The target is TnpV, a protein from Bacillota, and the sequence used here may be just one domain of it. The site is largely helical, with many charged side chains among a few hydrophobic ones.

Target sequence: MENQKLEACYSEHSSTLFFEMLGEDENYQRLKNAKIAAEKALRDTISKEAWKQYLALDEICNELECARYKAMYLAGAADYEKISK

The binder is a nanobody, numbered sequentially along its chain rather than by an antibody scheme.

Starting sequence: QVQLQESGGGLVQTGGSLRLSCKASGRDFDEYTFAWSRQAPGKQREFVASIGSILGSTYYSGSVKGRFTVSRDNAKETVYLQMNDLKPEDSAVYYCAALRGSGFWGYIDDYDYWGRGTQVTVSS

Folding the sequences together gives this model.
């Protein structure tokens, strides 16, 4: 499998298919909604300065998640090659 | 609560450039994540680019990466989308969206506030 083709496929999926799949995943939707509710509760009970520190942390966490998505996608492609032989 | 107004759309030739602006009014501009999305006639709204609140992390859809640049100016409470090397397939109504707090950069359904949009038309 060509790295360039796989990278292009990942780029396409990371803006469309992955979010469609997550939209249909009931457990993911439940956890996402719980995170939103927890964030709102936290914002309502802490200082504005602490809230901005949380926002910065969450921004870094999102970057970590993006890296994890790419790694898992590539691992799945490698596993598929193994299985299809 | 924030209100969003886009501007800067228009008619441009293939290969040309445009810069869109999204003026945000309300409180706490610096706590919002902003995104640009677009919708062509008969198509679903699609994610274009986003920019984070504190660190300014940027994300781009595969279709615009390398050609578009999202930025923000907190002093002017404005978000920008610089669009270079425009193609006919970039023709759409472009919307600015905002989410207070954490959002997943490519999932535009999470965004709570939306502008009215600005039309971009790229001719051959």
């Amino acid at each position: 499998m060509e790295n360039q083709k796989l990278e292009a496929c990942y780029s396409e999926h990371s803006s469309t298919l992955f979010f469609e799949m997550l939209g249909e995943d009931e457990n993911y939707q439940r956890l996402k909604n719980a995170k939103i509710a927890a964030e709102k509760a936290l914002r309502d009970t802490i200082s504005k300065e602490a809230w901005k520190q949380y926002l910065a942390l969450d921004e870094i966490c999102n970057e970590l998640e993006c890296a994890r998505y790419k790694a898992m996608y590539l691992a799945g492609a490698a596993d598929y090659e193994k299985i299809s032989k | 609560q924030v209100q969003l107004q886009e501007s800067g759309g228009g008619l441009v030739q293939t290969g040309g450039s445009l810069r869109l602006s999204c003026k945000a009014s309300g409180r706490d501009f610096d706590e919002y994540t902003f995104a640009w999305s677009r919708q062509a006639p008969g198509k679903q709204r699609e994610f274009v680019a986003s920019i984070g609140s504190i660190l300014g992390s940027t994300y781009y859809s595969g279709s615009v990466k390398g050609r578009f640049t999202v930025s923000r100016d907190n002093a002017k409470e404005t978000v920008y989308l610089q669009m270079n090397d425009l193609k006919p397939e970039d023709s759409a109504v472009y919307y600015c969206a905002a989410l207070r707090g954490s959002g997943f950069w490519g999932y535009i359904d999470d965004y709570d506030y939306w502008g009215r949009g600005t039309q971009v038309t790229v001719s051959s």

Every structure and binding effect described here is computed, and however reasonable, none has been measured. Each trial alters the working design, meaning the best so far. The changes are written in binder numbering.

What happens with I54K+S102Q?

Prediction: The modelled interaction gets weaker, with no reliable pose. In CDR2, Ile54 lies against target Lys52, Leu55 and Ala56, while Ser102 in CDR3 hydrogen-bonds to target Asp58. A lysine beside Lys52 could be repelled, though the longer glutamine may also matter.

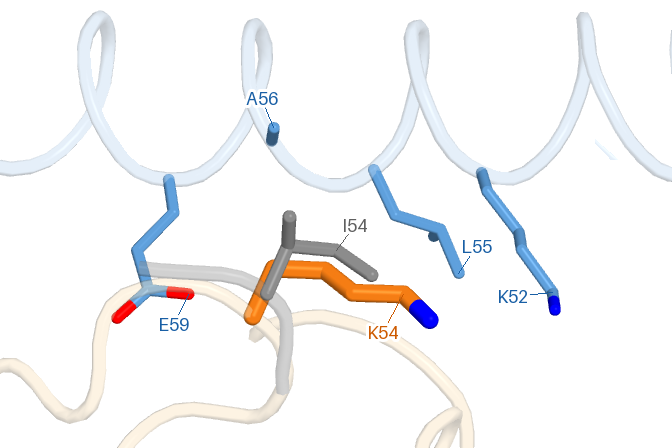
I54K is shown with target Lys52, Leu55, Ala56 and Glu59, with the old side chain gray, the new one orange and the target's residues blue. Here and below, any dashes link polar atoms that lie close in one sampled model; the text counts only contacts that most of the models share.

How does S53Y+S102T fare?

Prediction: It underperforms in silico. The binder's Ser53 makes a backbone hydrogen bond to target Glu59, and Ser102 sits against target Asp58. Both replacements add bulk and might crowd the interface, but the variant has no dependable placement to check.

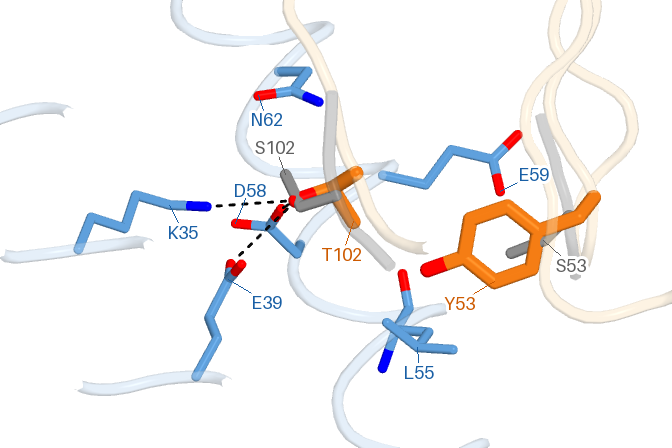
S53Y+S102T is shown with target Lys35, Glu39, Leu55, Asp58, Glu59 and Asn62.

What does I54W+W105H do?

Prediction: Predicted binding is greatly reduced, and the pose is uncertain. Tryptophan may be too large for Ile54's place on the helix. In CDR3, histidine offers less surface than Trp105, which rests on target Ser14 and Cys66.

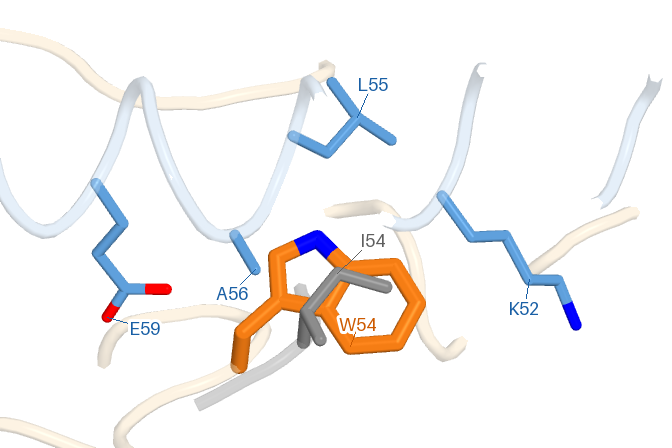
I54W is shown with target Lys52, Leu55, Ala56 and Glu59.

And I54D+G103A?

Prediction: This pair is expected to hurt, and no clear binding mode emerges. Aspartate brings charge to Ile54's hydrophobic contact, near target Glu59. Alanine may restrict CDR3 where Gly103's backbone bonds to target Asn62.

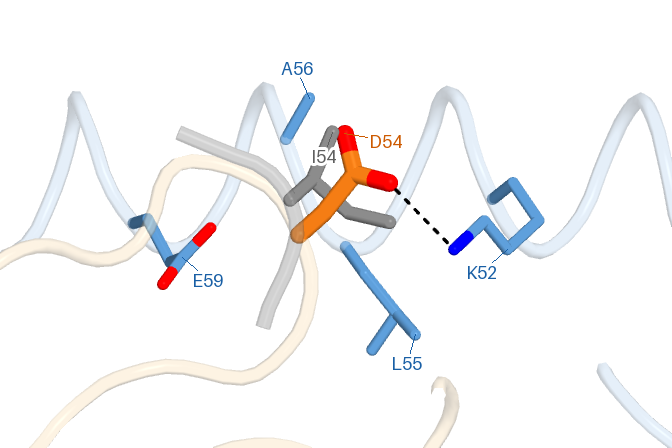
I54D is shown with target Lys52, Leu55, Ala56 and Glu59.

What follows from D28P+L55D+G103P+G106A?

Prediction: The modelled interface deteriorates sharply, leaving no trustworthy pose. Proline removes the CDR1 salt bridge from Asp28 to target Lys48 and, at 103, the backbone NH. The binder's Leu55, nestled against target Ala56, Glu59 and Ile60, becomes an acid beside an acid. Gly106 only grazes target Phe19. Blame cannot be divided among these changes.

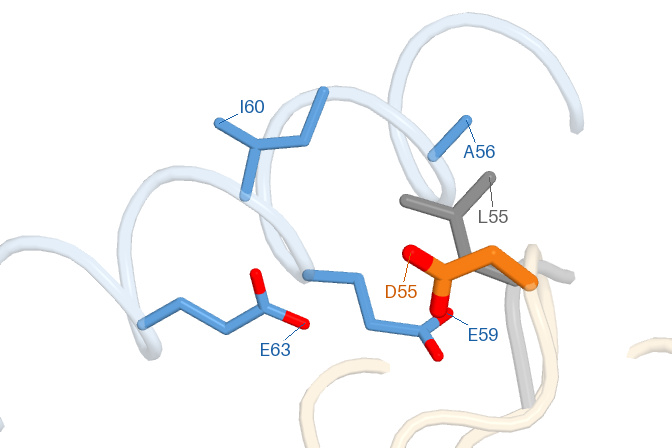
L55D is shown with target Ala56, Glu59, Ile60 and Glu63, the variant overlaid on the earlier design's pose.

What about G52T+G101S?

Prediction: Predicted binding is essentially unchanged. Both glycines have little contact with the target. Thr52 now hydrogen-bonds to target Glu59, and Ser101 to target Glu39. However, the binder's Gly56 and Ser57 lose backbone bonds to Glu59, so gains and losses may cancel. The starting sequence remains the working design.

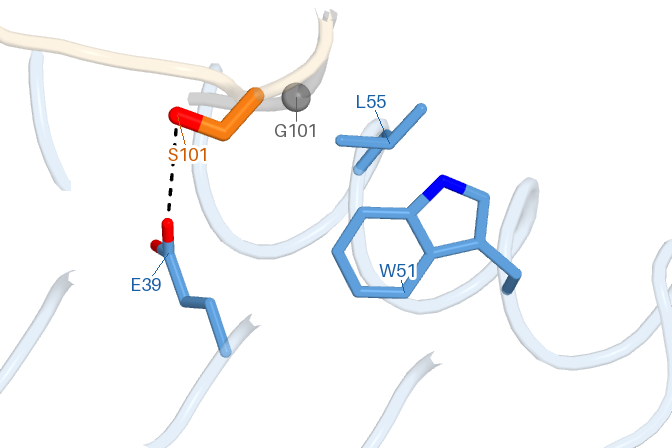
G101S is shown with target Glu39, Trp51 and Leu55.

How does the binder respond to E31D+R100W+W105Y+Y107F?

Prediction: The modelled interaction gets weaker, and the binder's placement is unresolved. Glu31 in CDR1 reaches target Lys48, Trp51 and Leu55, which a shorter aspartate may not manage. In CDR3, Arg100 beside target Arg43 becomes aromatic, Trp105 shrinks, and Tyr107 loses its hydroxyl near target Phe19 and Lys32. No single cause stands out.

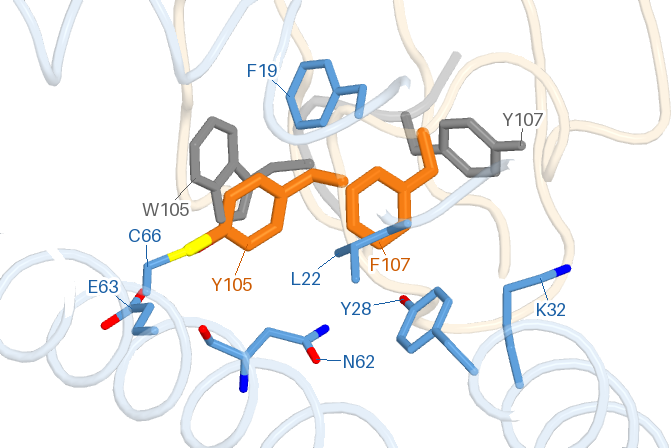
W105Y+Y107F is shown with target residues including Phe19, Lys32, Asn62 and Cys66.

Where does D30Y+G56F+S57G+G103A lead?

Prediction: It underperforms in silico, without a convincing pose. The binder gives up Asp30's salt bridge to target Lys52 and the Ser57 hydroxyl that bonds to target Glu59 and Glu63. Replacing Gly56 and Gly103 could also disturb backbone bonds to target Glu59 and Asn62.

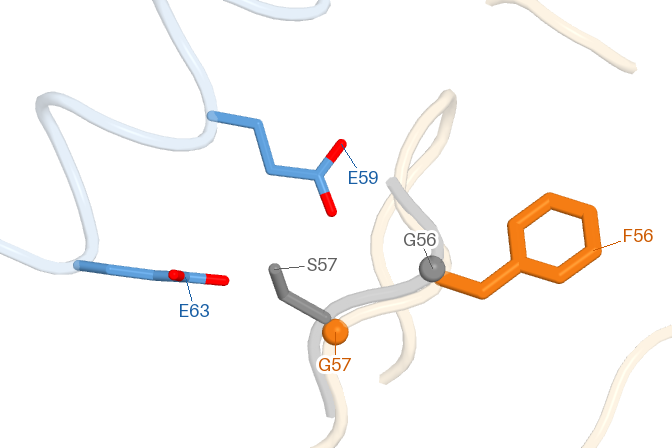
G56F+S57G is shown with target Glu59 and Glu63.

What is the effect of S102G+G106L+Y107D+D110L?

Prediction: Predicted binding is improved, and this becomes the working design. Gly102 trades serine's bond to target Asp58 for a backbone bond to target Glu39, while Gly103's backbone picks up Asp58. Leu106 covers target Phe19, which glycine hardly reached. Asp107 takes over the salt bridge to target Lys32 from position 110, where leucine now lies against Lys32 and Ile36. The loop seems to gain hydrophobic contact while keeping its charge pair, though the credit belongs to the set.

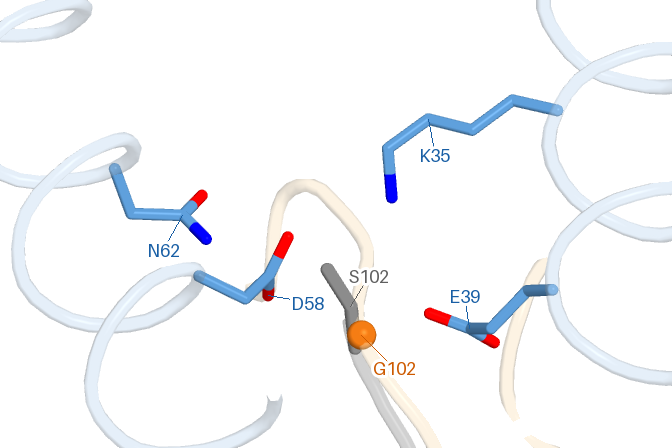
S102G is shown with target Lys35, Glu39, Asp58 and Asn62.

How does G52N+S53Y turn out?

Prediction: The modelled interaction gets much weaker. From positions that made scant contact, Asn52 now touches target Glu59 and Tyr53 touches target Leu55. Yet the binder's Glu31, Ser57 and Tyr59 lose packing against target Leu55, Glu59 and Cys66, respectively. The added bulk may push established contacts apart.

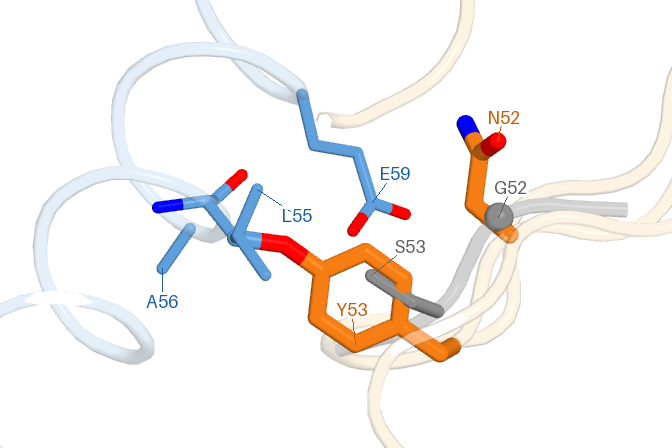
G52N+S53Y is shown with target Leu55, Ala56 and Glu59.

What comes of R100D+W105R?

Prediction: The pair is expected to help, and both changes are carried forward. Arg100 places a positive charge beside target Arg43, whereas Asp100 forms a salt bridge with it. Arg105 gives up tryptophan's packing on target Glu59 and Asn62 but makes a backbone bond to Asn62. Turning repulsion into attraction is a plausible explanation, although neither change is tested alone.

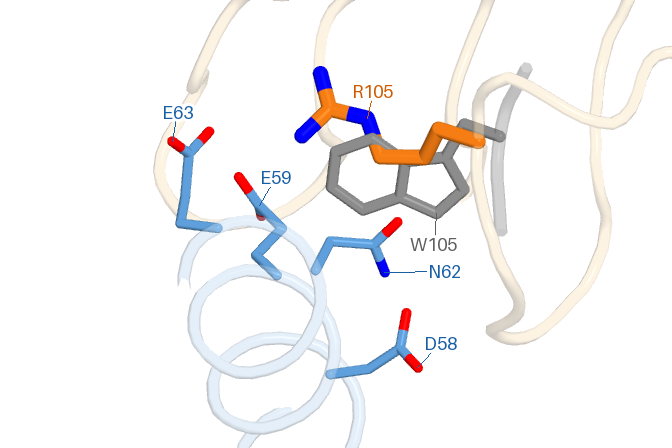
W105R is shown with target Asp58, Glu59, Asn62 and Glu63.

What does S57R+G102S+R105Y+L106F bring?

Prediction: The modelled interface fares about the same, so the working design stays. Arg57 forms a salt bridge with target Glu63, and Ser102 bonds to target Glu39 through its side chain. Tyr105 adds packing on target Glu59 and Asn62, and Phe106 extends to target Ser14. The binder's Ser53 loses a backbone bond to Glu59, but the contacts do not really explain why the additions yield nothing.

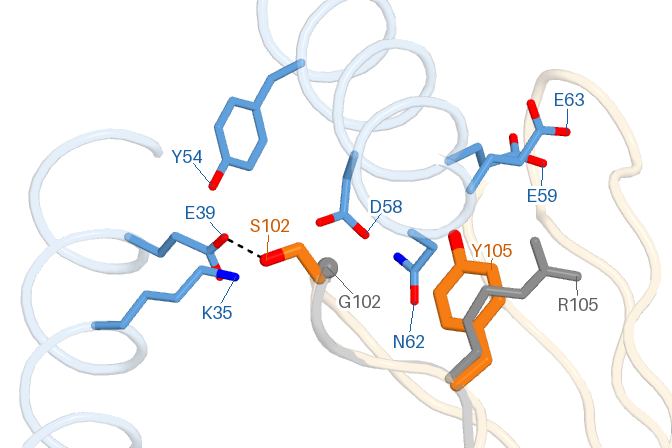
G102S+R105Y is shown with target residues including Glu39, Tyr54, Asp58, Glu59 and Asn62.

What happens with F104M+R105S?

Prediction: It outperforms in silico and becomes the working design. Met104 keeps phenylalanine's contacts with target Phe19, Cys66 and Tyr69 and adds Asn62 and Glu65, perhaps because a flexible chain follows this surface better. Ser105 loses the backbone bond to Asn62 and has no lasting contact, suggesting that position 105 need not grip the target.

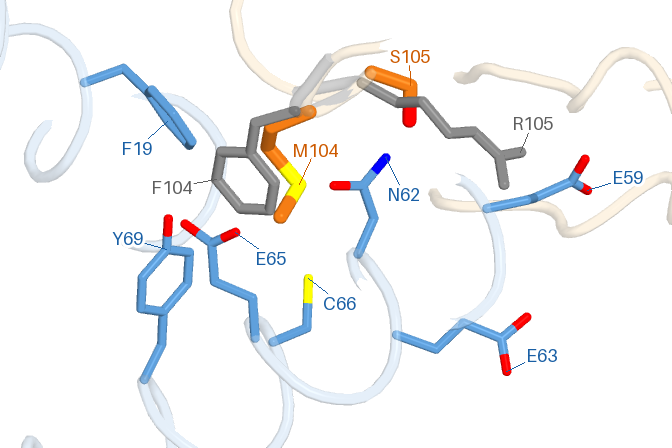
F104M+R105S is shown with target residues including Phe19, Asn62, Glu65, Cys66 and Tyr69.

And G102S+L106G?

Prediction: Predicted binding is strongly reduced. Gly106 loses leucine's packing on target Ser15 and Phe19. Ser102 bonds to target Asp58 instead of Glu39, and Gly103 loses its own bond to Asp58. Since serine at 102 also appears in an earlier neutral trial, uncovering Phe19 is the likelier cause, though unproven.

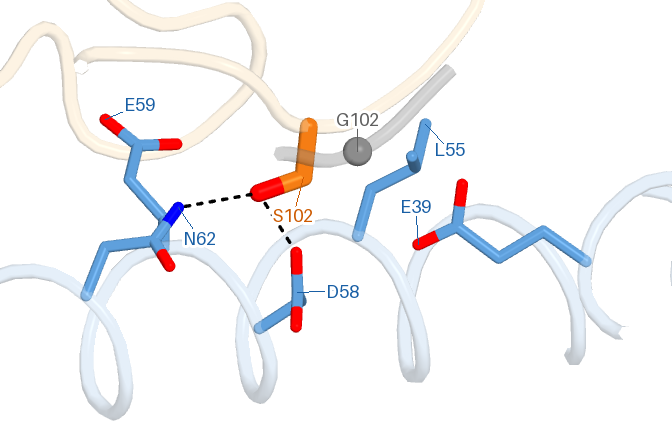
G102S is shown with target Glu39, Leu55, Asp58, Glu59 and Asn62.

How does G102S+M104F+D107Y+L110D compare?

Prediction: The modelled interface deteriorates markedly. Ser102 bonds to target Lys35, Glu39 and Asp58, but Gly103 loses its bond to target Asn62. Phe104 misses target Phe19, Glu65 and Tyr69. The salt bridge to target Lys32 moves from 107 back to 110, and leucine's contact with target Ile36 disappears. The new hydrogen bonds apparently cannot repay these losses.

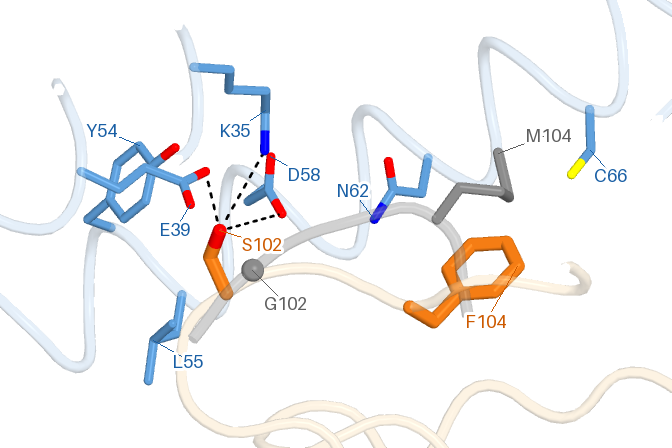
G102S+M104F is shown with target residues including Lys35, Glu39, Asp58, Asn62 and Cys66.

What about S53T+M104F?

Prediction: This pair is expected to hurt. Thr53 hydrogen-bonds to target Glu59, which serine only brushes. Phe104, however, lacks methionine's contacts with target Glu65 and Tyr69, and the binder's Tyr59 loses a bond to the backbone of target Glu63. This fits a preference for methionine at 104 without isolating it.

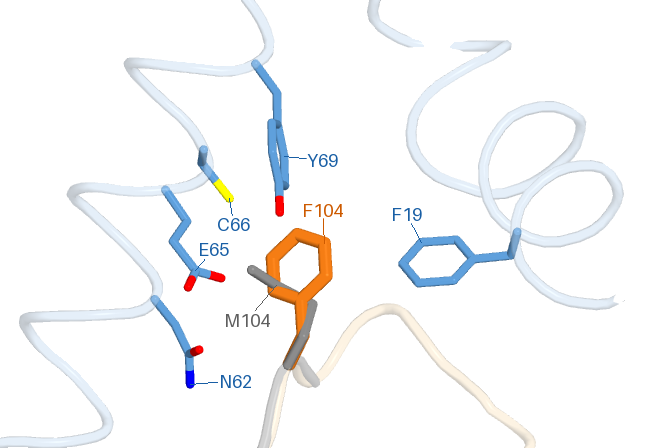
M104F is shown with target Phe19, Asn62, Glu65, Cys66 and Tyr69.

What does G52I+L55T+G101S+L106I do?

Prediction: The modelled interaction gets far weaker, and no pose is credible. Threonine shortens the binder's Leu55 against target Ala56 and Ile60, while isoleucine reshapes Leu106 against target Phe19. Gly52 and Gly101, both barely in contact, gain side chains. Similar additions there were tolerated earlier, so the leucines are suspects, though Ile52 could also crowd CDR2.

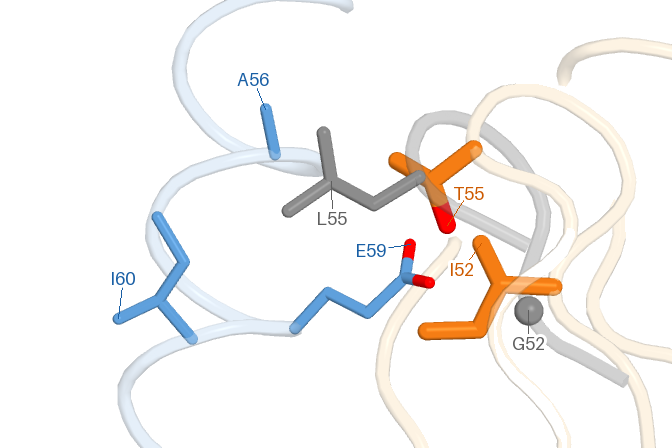
G52I+L55T is shown with target Ala56, Glu59 and Ile60, the variant overlaid on the earlier design's pose.

The best design overall carries R100D+S102G+F104M+W105S+G106L+Y107D+D110L, all in CDR3. It far outperforms the start in silico, although confidence in its modelled interface is only moderate.

Final sequence: QVQLQESGGGLVQTGGSLRLSCKASGRDFDEYTFAWSRQAPGKQREFVASIGSILGSTYYSGSVKGRFTVSRDNAKETVYLQMNDLKPEDSAVYYCAALDGGGMSLDIDLYDYWGRGTQVTVSS

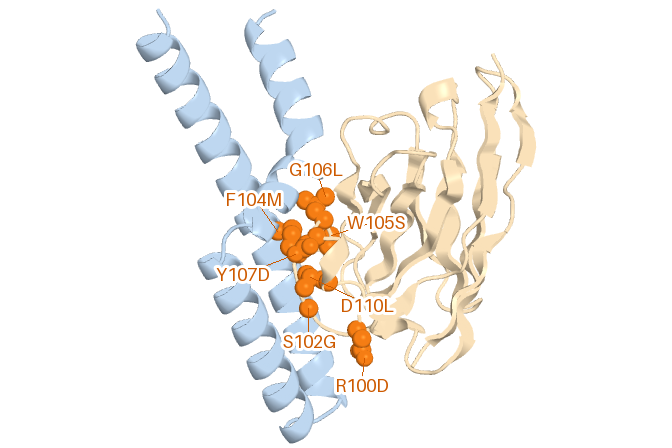
The final complex is shown with the target pale blue, the binder pale orange and the side chains that differ from the start as orange spheres.

So what does this target want from a binder? The predictions favor acids facing its basic residues: binder Asp28, Asp30 and Glu31 toward target Lys48, Lys52 and Arg43, Asp100 toward Arg43, and Asp107 toward Lys32. They favor aliphatic Ile54 and Leu55 in CDR2 against the helix around target Ala56, with the binder's backbone from 54 to 57 bonding to target Glu59.

In CDR3, they favor glycines at 102 and 103, whose backbones reach target Glu39, Asp58 and Asn62. They also favor flexible, hydrophobic Met104 across target Phe19, Cys66 and Tyr69, Leu106 on Phe19, and Leu110 on target Ile36. A small serine suffices at 105.

Because the changes always come in groups, the warnings are inferences too. Avoid charge or a large ring at binder position 54, polar replacements at 55, bulk at 53, replacing Gly103, and leaving target Phe19 uncovered. An extra hydrogen bond is not expected to help when it costs existing packing or backbone contacts.